Researcher: What is the target?

Modeller: It is the C-type lectin domain of the putative C-type lectin protein FPV001/FPV260 from Fowlpox virus.

Researcher: And the site? The binder is a nanobody, and I number each chain sequentially, with no antibody scheme.

Target: CPRDWISHNGICLLSTGEKVGFRQGIQKCEKLGSDMIGKSEEEMKALKNIWTGNDHSRFWVDNRAAASTFDPVNECAYGTRSSVSEVPKVLTSPCSVRRYLVCK

Starting nanobody: QVQLQESGGGLVQAGGSLRLSCKASGITVSNNLMTWYRQAPGKERELVALILSSGKTATVDSVKGRFTISRDNVQNTVYLEMNNLKPEDTAVYYCNADEPRQFKSYWGQGTQVTVSS

Predicted complex (target, then binder):
Amino acid sequence: CPRDWISHNGICLLSTGEKVGFRQGIQKCEKLGSDMIGKSEEEMKALKNIWTGNDHSRFWVDNRAAASTFDPVNECAYGTRSSVSEVPKVLTSPCSVRRYLVCK
Amino acid sequence: QVQLQESGGGLVQAGGSLRLSCKASGITVSNNLMTWYRQAPGKERELVALILSSGKTATVDSVKGRFTISRDNVQNTVYLEMNNLKPEDTAVYYCNADEPRQFKSYWGQGTQVTVSS
């Protein structure tokens, strides 16, 4: 993995601790030579190694390939969980909300 | 205590140049991800440029070829060299530092850049 990225089972993740809008997050991961985190089981499992507390953080998820997005300009997918042991749920919110960024 | 202090903003005519500085204390710029953002009134904050701990840089397409990010590890300072400025570059420019292993992100208070026609 690149320096300061965290490795889990061949997946490299960067959680910057910053909150950004969805588009800014997509762009930042792209400029880092990476992608925003998606929904895959392996990516979600790798997040456990980054987040060690019980903080109920909300983070953007790149779910743009899903056909169910009804307003891709104003509604974007994000992940949330109530504990570190749970698989994150994916919900939608306005894309301008500032949420944590995770790159892969 | 981490502090980021931006400076170098001001009023400049279109076609002009400015160099912004972000002096850091409590954090080492060469060990962390450093980013410049900007925000115009009534608009969302947008990415401008970043420099990785490795020294690799990237800029967004709208400023590519005009803006250059760099750093001085001795002065613990990150720069944004802005050339051929346009009125659409008018914004408050923010310095951001990310410590990925600490899950911490820090922001400066911003410096105003105003480009007149």

Modeller: The site includes a target helix bearing Q24, Q27, K28, K31 and L32, a strand and loop from L14 to E18, and a loop around D4. The nanobody's CDR1, CDR2 and framework meet the helix, while CDR3 lies along the strand. Every structure and binding outcome here is a prediction, with no measured affinity behind it.

Researcher: What do the swaps D98K and S105H do together in CDR3?

Modeller: They are predicted to impair binding severely. Binder D98 forms a salt bridge with target K28, though it sits near the like-charged E18, and S105 rests against target G17 and E18. The mutant has no reliable pose. Lysine might repel K28, or histidine might crowd the loop.

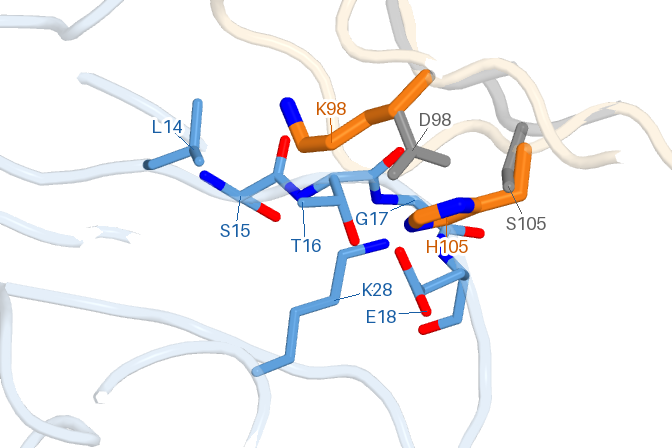
D98K and S105H near target T16, G17, E18 and K28, with old side chains gray, new ones orange and target residues blue. Dashes in these pictures mark polar contacts in a single prediction; a bond that most other predictions lack is treated as absent in the text.

Researcher: What about L50M in CDR2?

Modeller: This mutant is predicted to bind more weakly. Binder L50 lies against target K28 and L32. Methionine is also hydrophobic, but longer and more flexible, so it may fit less snugly. Its own placement is uncertain.

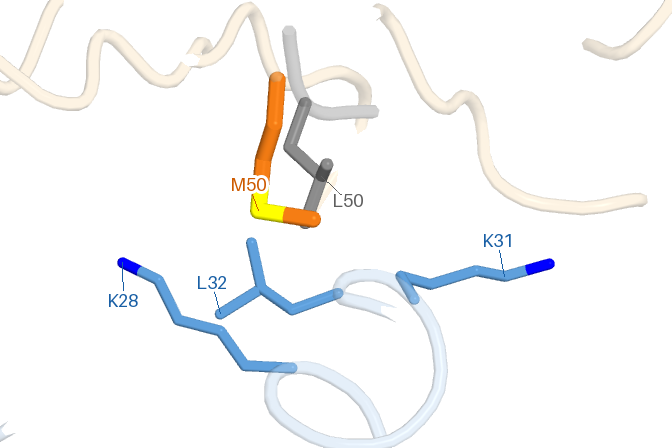
L50M with target K28, K31 and L32.

Researcher: And L52I with S53R, also in CDR2?

Modeller: The predicted effect is negative. Binder L52 touches target L32, and S53 hydrogen-bonds to target D4. Arginine could in principle pair with that aspartate, but no trustworthy pose emerges, and either swap could be responsible.

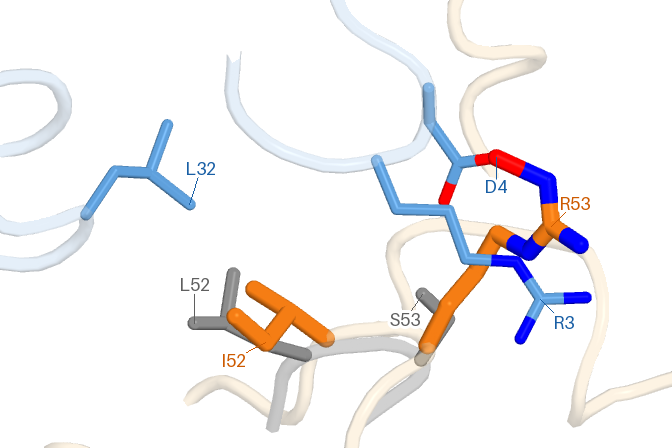
L52I and S53R with target R3, D4 and L32.

Researcher: How does R101Y in CDR3 fare?

Modeller: It is expected to reduce affinity. Binder R101 only grazes target D4 and W5, so there is little contact to lose. A rigid ring may fit poorly here, though the mutant's pose is too uncertain to tell.

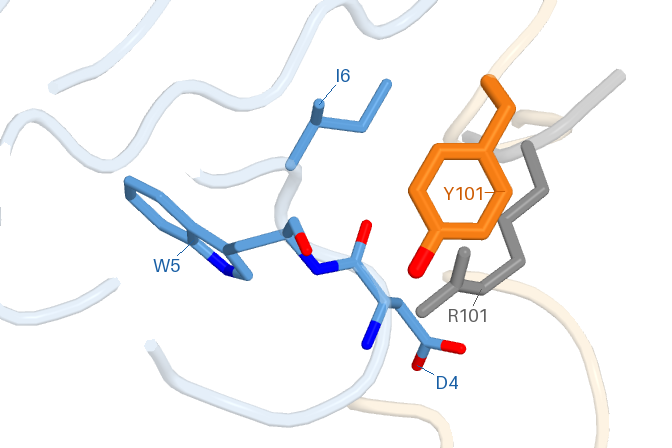
R101Y with target D4, W5 and I6.

Researcher: What happens with L33F in CDR1?

Modeller: It is predicted to diminish binding. Binder L33 makes a hydrophobic contact with target L32. Phenylalanine keeps that character, so shape may be the difficulty, but no dependable pose confirms it. The starting nanobody remains the parent sequence.

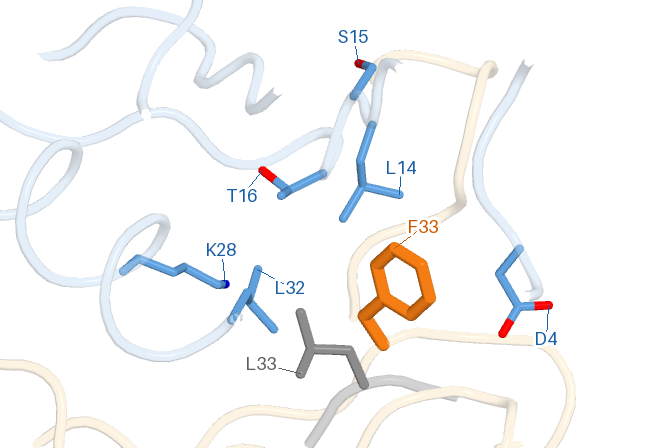
L33F with target L14, T16, K28 and L32.

Researcher: What about A58S in CDR2 with E99R in CDR3?

Modeller: The pair is predicted to improve binding, and both swaps enter the parent sequence. Binder S58 keeps alanine's contact with target K31, and its hydroxyl adds a hydrogen bond to that residue's backbone. Position 99 has no lasting target contact before or after. The new bond is a plausible cause, but the charge reversal could also matter.

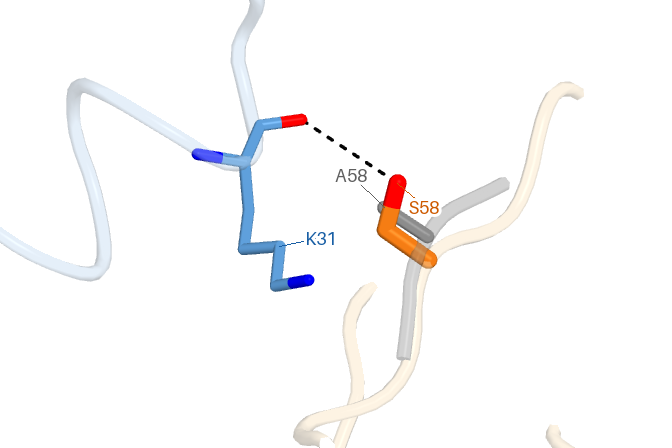
A58S with target K31.

Researcher: How about T35D in CDR1 with S105T in CDR3?

Modeller: This mutant is predicted to bind far more weakly. Binder T35 hydrogen-bonds to target K28, and S105 sits against G17 and E18. Aspartate might seem to suit a lysine, but it adds charge to a region already holding binder D98 and target E18, while threonine adds a branch beside the loop. With no settled pose, both explanations are guesses.

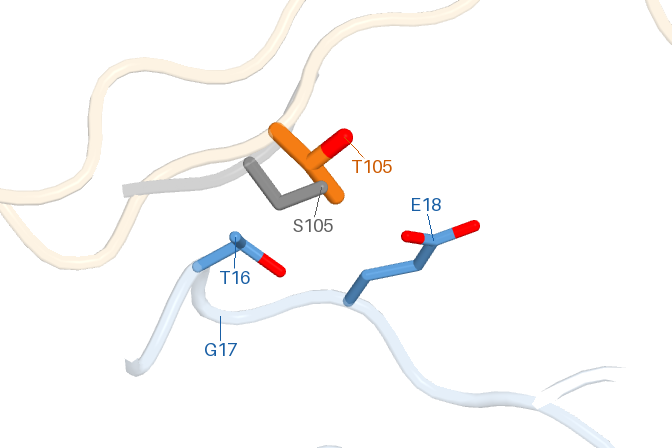
S105T with target T16, G17 and E18.

Researcher: What do P100Y and F103N do in CDR3?

Modeller: Their predicted effect is strongly negative. Binder P100 nestles against target D4 and L14, and F103 against S15 and W51. The mutant cannot be placed reliably. It gives up both proline's backbone restraint and a ring beside tryptophan, and either loss could be costly.

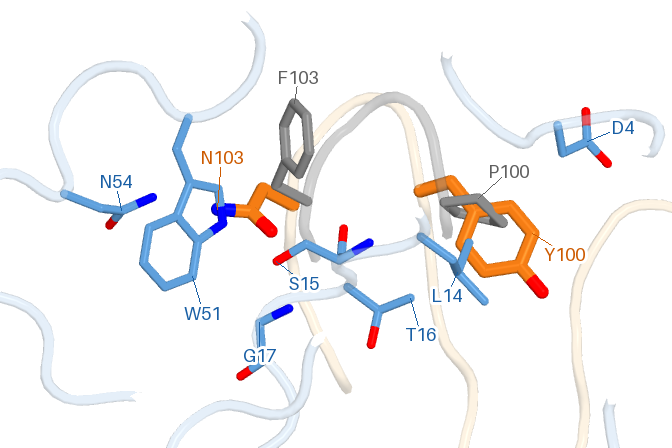
P100Y and F103N with target D4, L14, S15 and W51.

Researcher: And L50F combined with D98G?

Modeller: They are expected to reduce affinity sharply. Phenylalanine puts more bulk where binder L50 meets target K28 and L32. Glycine removes the salt bridge from D98 to K28 and may loosen CDR3. No convincing pose shows which matters more.

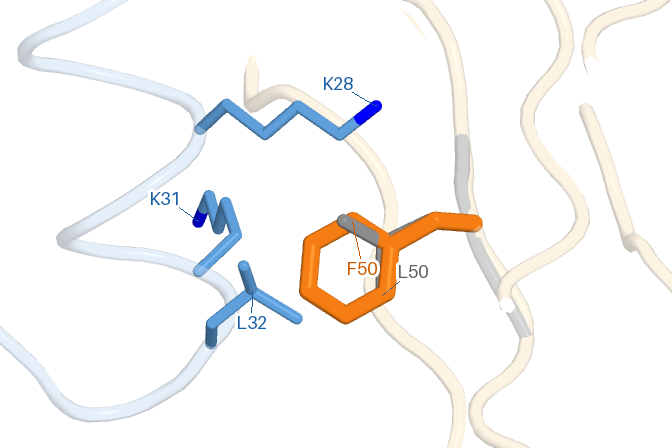
L50F with target K28, K31 and L32.

Researcher: What does R101N do?

Modeller: It is predicted to boost binding, and it joins the parent sequence. Where arginine only brushed the target, binder N101 hydrogen-bonds to the backbones of D4 and S15 and to the S15 side chain, and touches I6. Its own backbone also bonds with that of S15. A short amide that both donates and accepts hydrogen bonds seems well suited to this exposed backbone.

Elsewhere, binder D98 trades its salt bridge with target K28 for hydrogen bonds to the backbone of G17 and E18. Binder E44 and V60 lose their contacts with target S96 and Q27, respectively.

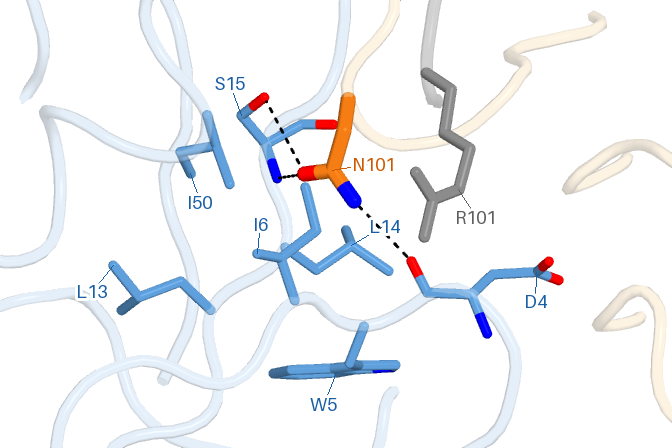
R101N with target D4, W5, I6 and S15.

Researcher: What about K56R in CDR2 with S105N in CDR3?

Modeller: The mutant is predicted to bind more tightly, and it becomes the parent sequence. Neither residue at binder position 56 holds a steady target contact, and N105 meets target G17 and E18 as serine did. Binder D98 is no longer close to the charge of E18, and binder W107 loses its contact with E18. Less repulsion may help, but neither swap can be credited alone.

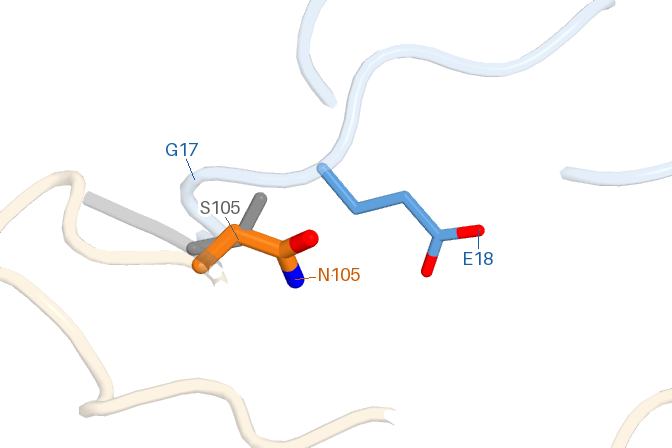
S105N with target G17 and E18.

Researcher: What does L52I do by itself?

Modeller: It is predicted to impair binding greatly. Binder L52 sits firmly against target L32, whereas isoleucine hardly reaches it. Binder D98 also returns close to the like-charged E18, and W107 touches E18 again. The two side chains are isomers, so branching nearer the backbone probably spoils the fit.

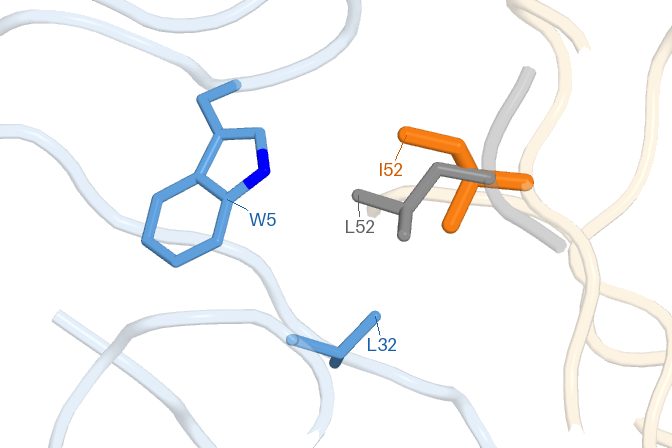
L52I with target W5 and L32.

Researcher: How do S30D in CDR1 and N96D in CDR3 fare?

Modeller: The predicted effect is heavily negative. Binder S30 has no persistent target contact, and N96 only skims target E18 and K28. An aspartate at 96 might be repelled by E18, but the sparse contacts and the lack of a firm pose leave this unexplained.

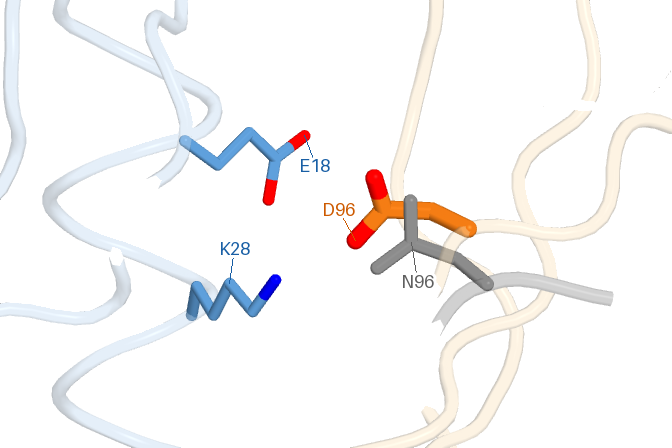
N96D with target E18 and K28.

Researcher: And L50D with N96T?

Modeller: Together they are predicted to diminish binding drastically. In this parent sequence, binder L50 lies against target K31 and L32. Aspartate could attract the lysine but would put a charge against the leucine. The pose is unresolved, and threonine at the lightly engaged position 96 may contribute too.

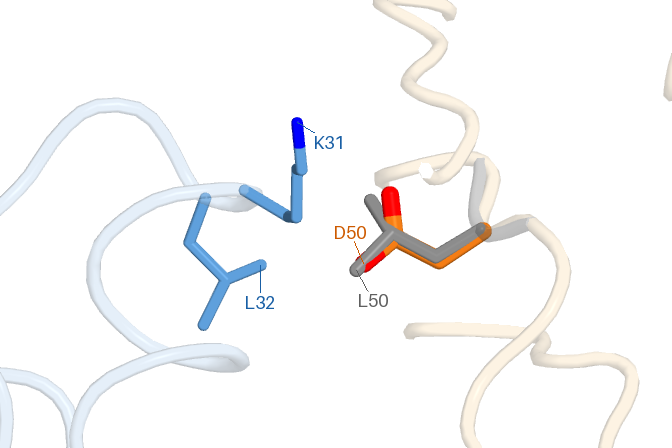
L50D with target K31 and L32.

Researcher: What about L33E and T35R in CDR1?

Modeller: This mutant is predicted to bind much more weakly. Glutamate replaces a hydrophobic partner of target L32, and arginine puts a positive charge where threonine hydrogen-bonded to target K28. Both look like poor matches, although there is no credible pose to check.

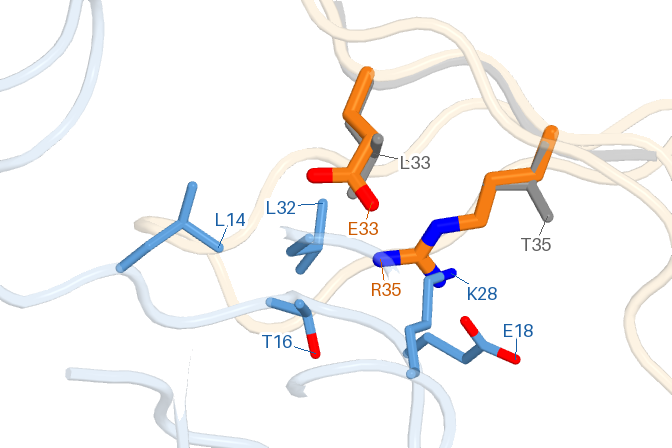
L33E and T35R with target E18, K28 and L32.

Researcher: What happens with L33Y and N101D?

Modeller: A large drop in affinity is expected, and the binder's position becomes uncertain. Tyrosine, like phenylalanine earlier, may be too bulky beside target L32. Aspartate at 101 lacks asparagine's side-chain hydrogen-bond donor and brings a negative charge toward target D4. Their effects cannot be separated.

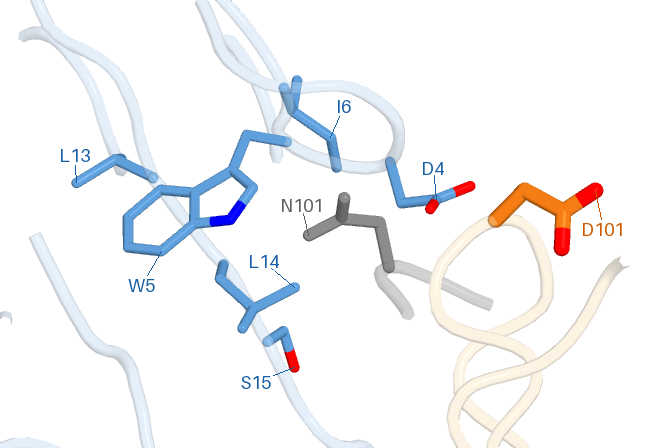
N101D with target D4, I6 and S15.

Researcher: And L50Y?

Modeller: It is predicted to impair binding badly. Tyrosine replaces the leucine against target K31 and L32, and no pose can be trusted. Since every replacement at binder position 50 appears in a mutant with weaker predicted binding, this spot seems to need leucine's shape as well as its hydrophobicity.

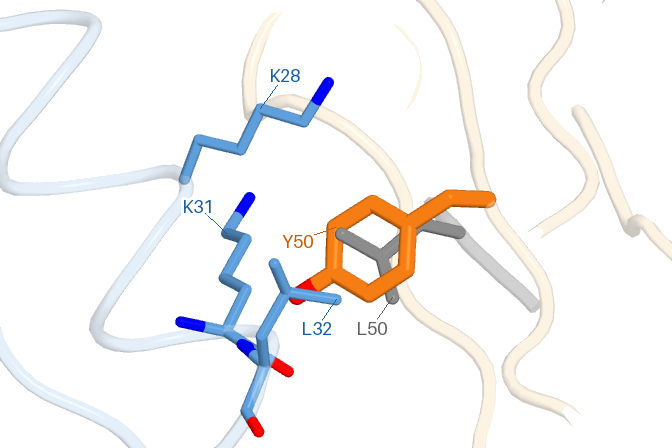
L50Y with target K28, K31 and L32.

Researcher: Which design is best overall?

Modeller: The one carrying K56R, A58S, E99R, R101N and S105N. It is predicted to bind far more tightly than the starting nanobody, with moderate confidence in its interface.

Its sequence: QVQLQESGGGLVQAGGSLRLSCKASGITVSNNLMTWYRQAPGKERELVALILSSGRTSTVDSVKGRFTISRDNVQNTVYLEMNNLKPEDTAVYYCNADRPNQFKNYWGQGTQVTVSS

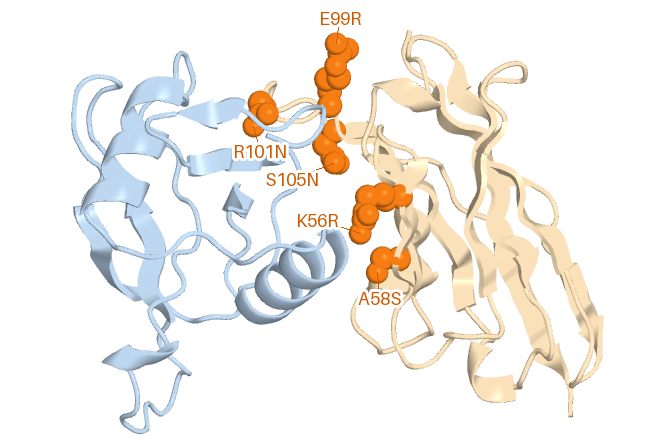
The whole final complex, with the target pale blue, the binder pale orange and side chains that differ from the start as orange spheres.

Researcher: What does this target want from a binder?

Modeller: The predictions favor leucines at binder positions 33, 50 and 52 around target L32, with polar partners nearby. Binder T35 and Y37 hydrogen-bond to target K28, and S53 to D4. Binder S58 and T59 bond to target K31, while D61 forms a salt bridge with it.

In CDR3, they favor short polar side chains that engage the target's backbone: N101 at D4 and S15, where the evidence is clearest, and D98 at G17 and E18. The best design also keeps binder P100 against target D4 and L14, F103 against W51, N54 and Y100, and N105 against G17 and E18.

They disfavor reshaping the three leucines, even conservatively, and putting tyrosine at 101. New charges at 33, 35, 50, 96 or 101 and the loss of D98 also look risky, though that evidence comes only from paired swaps.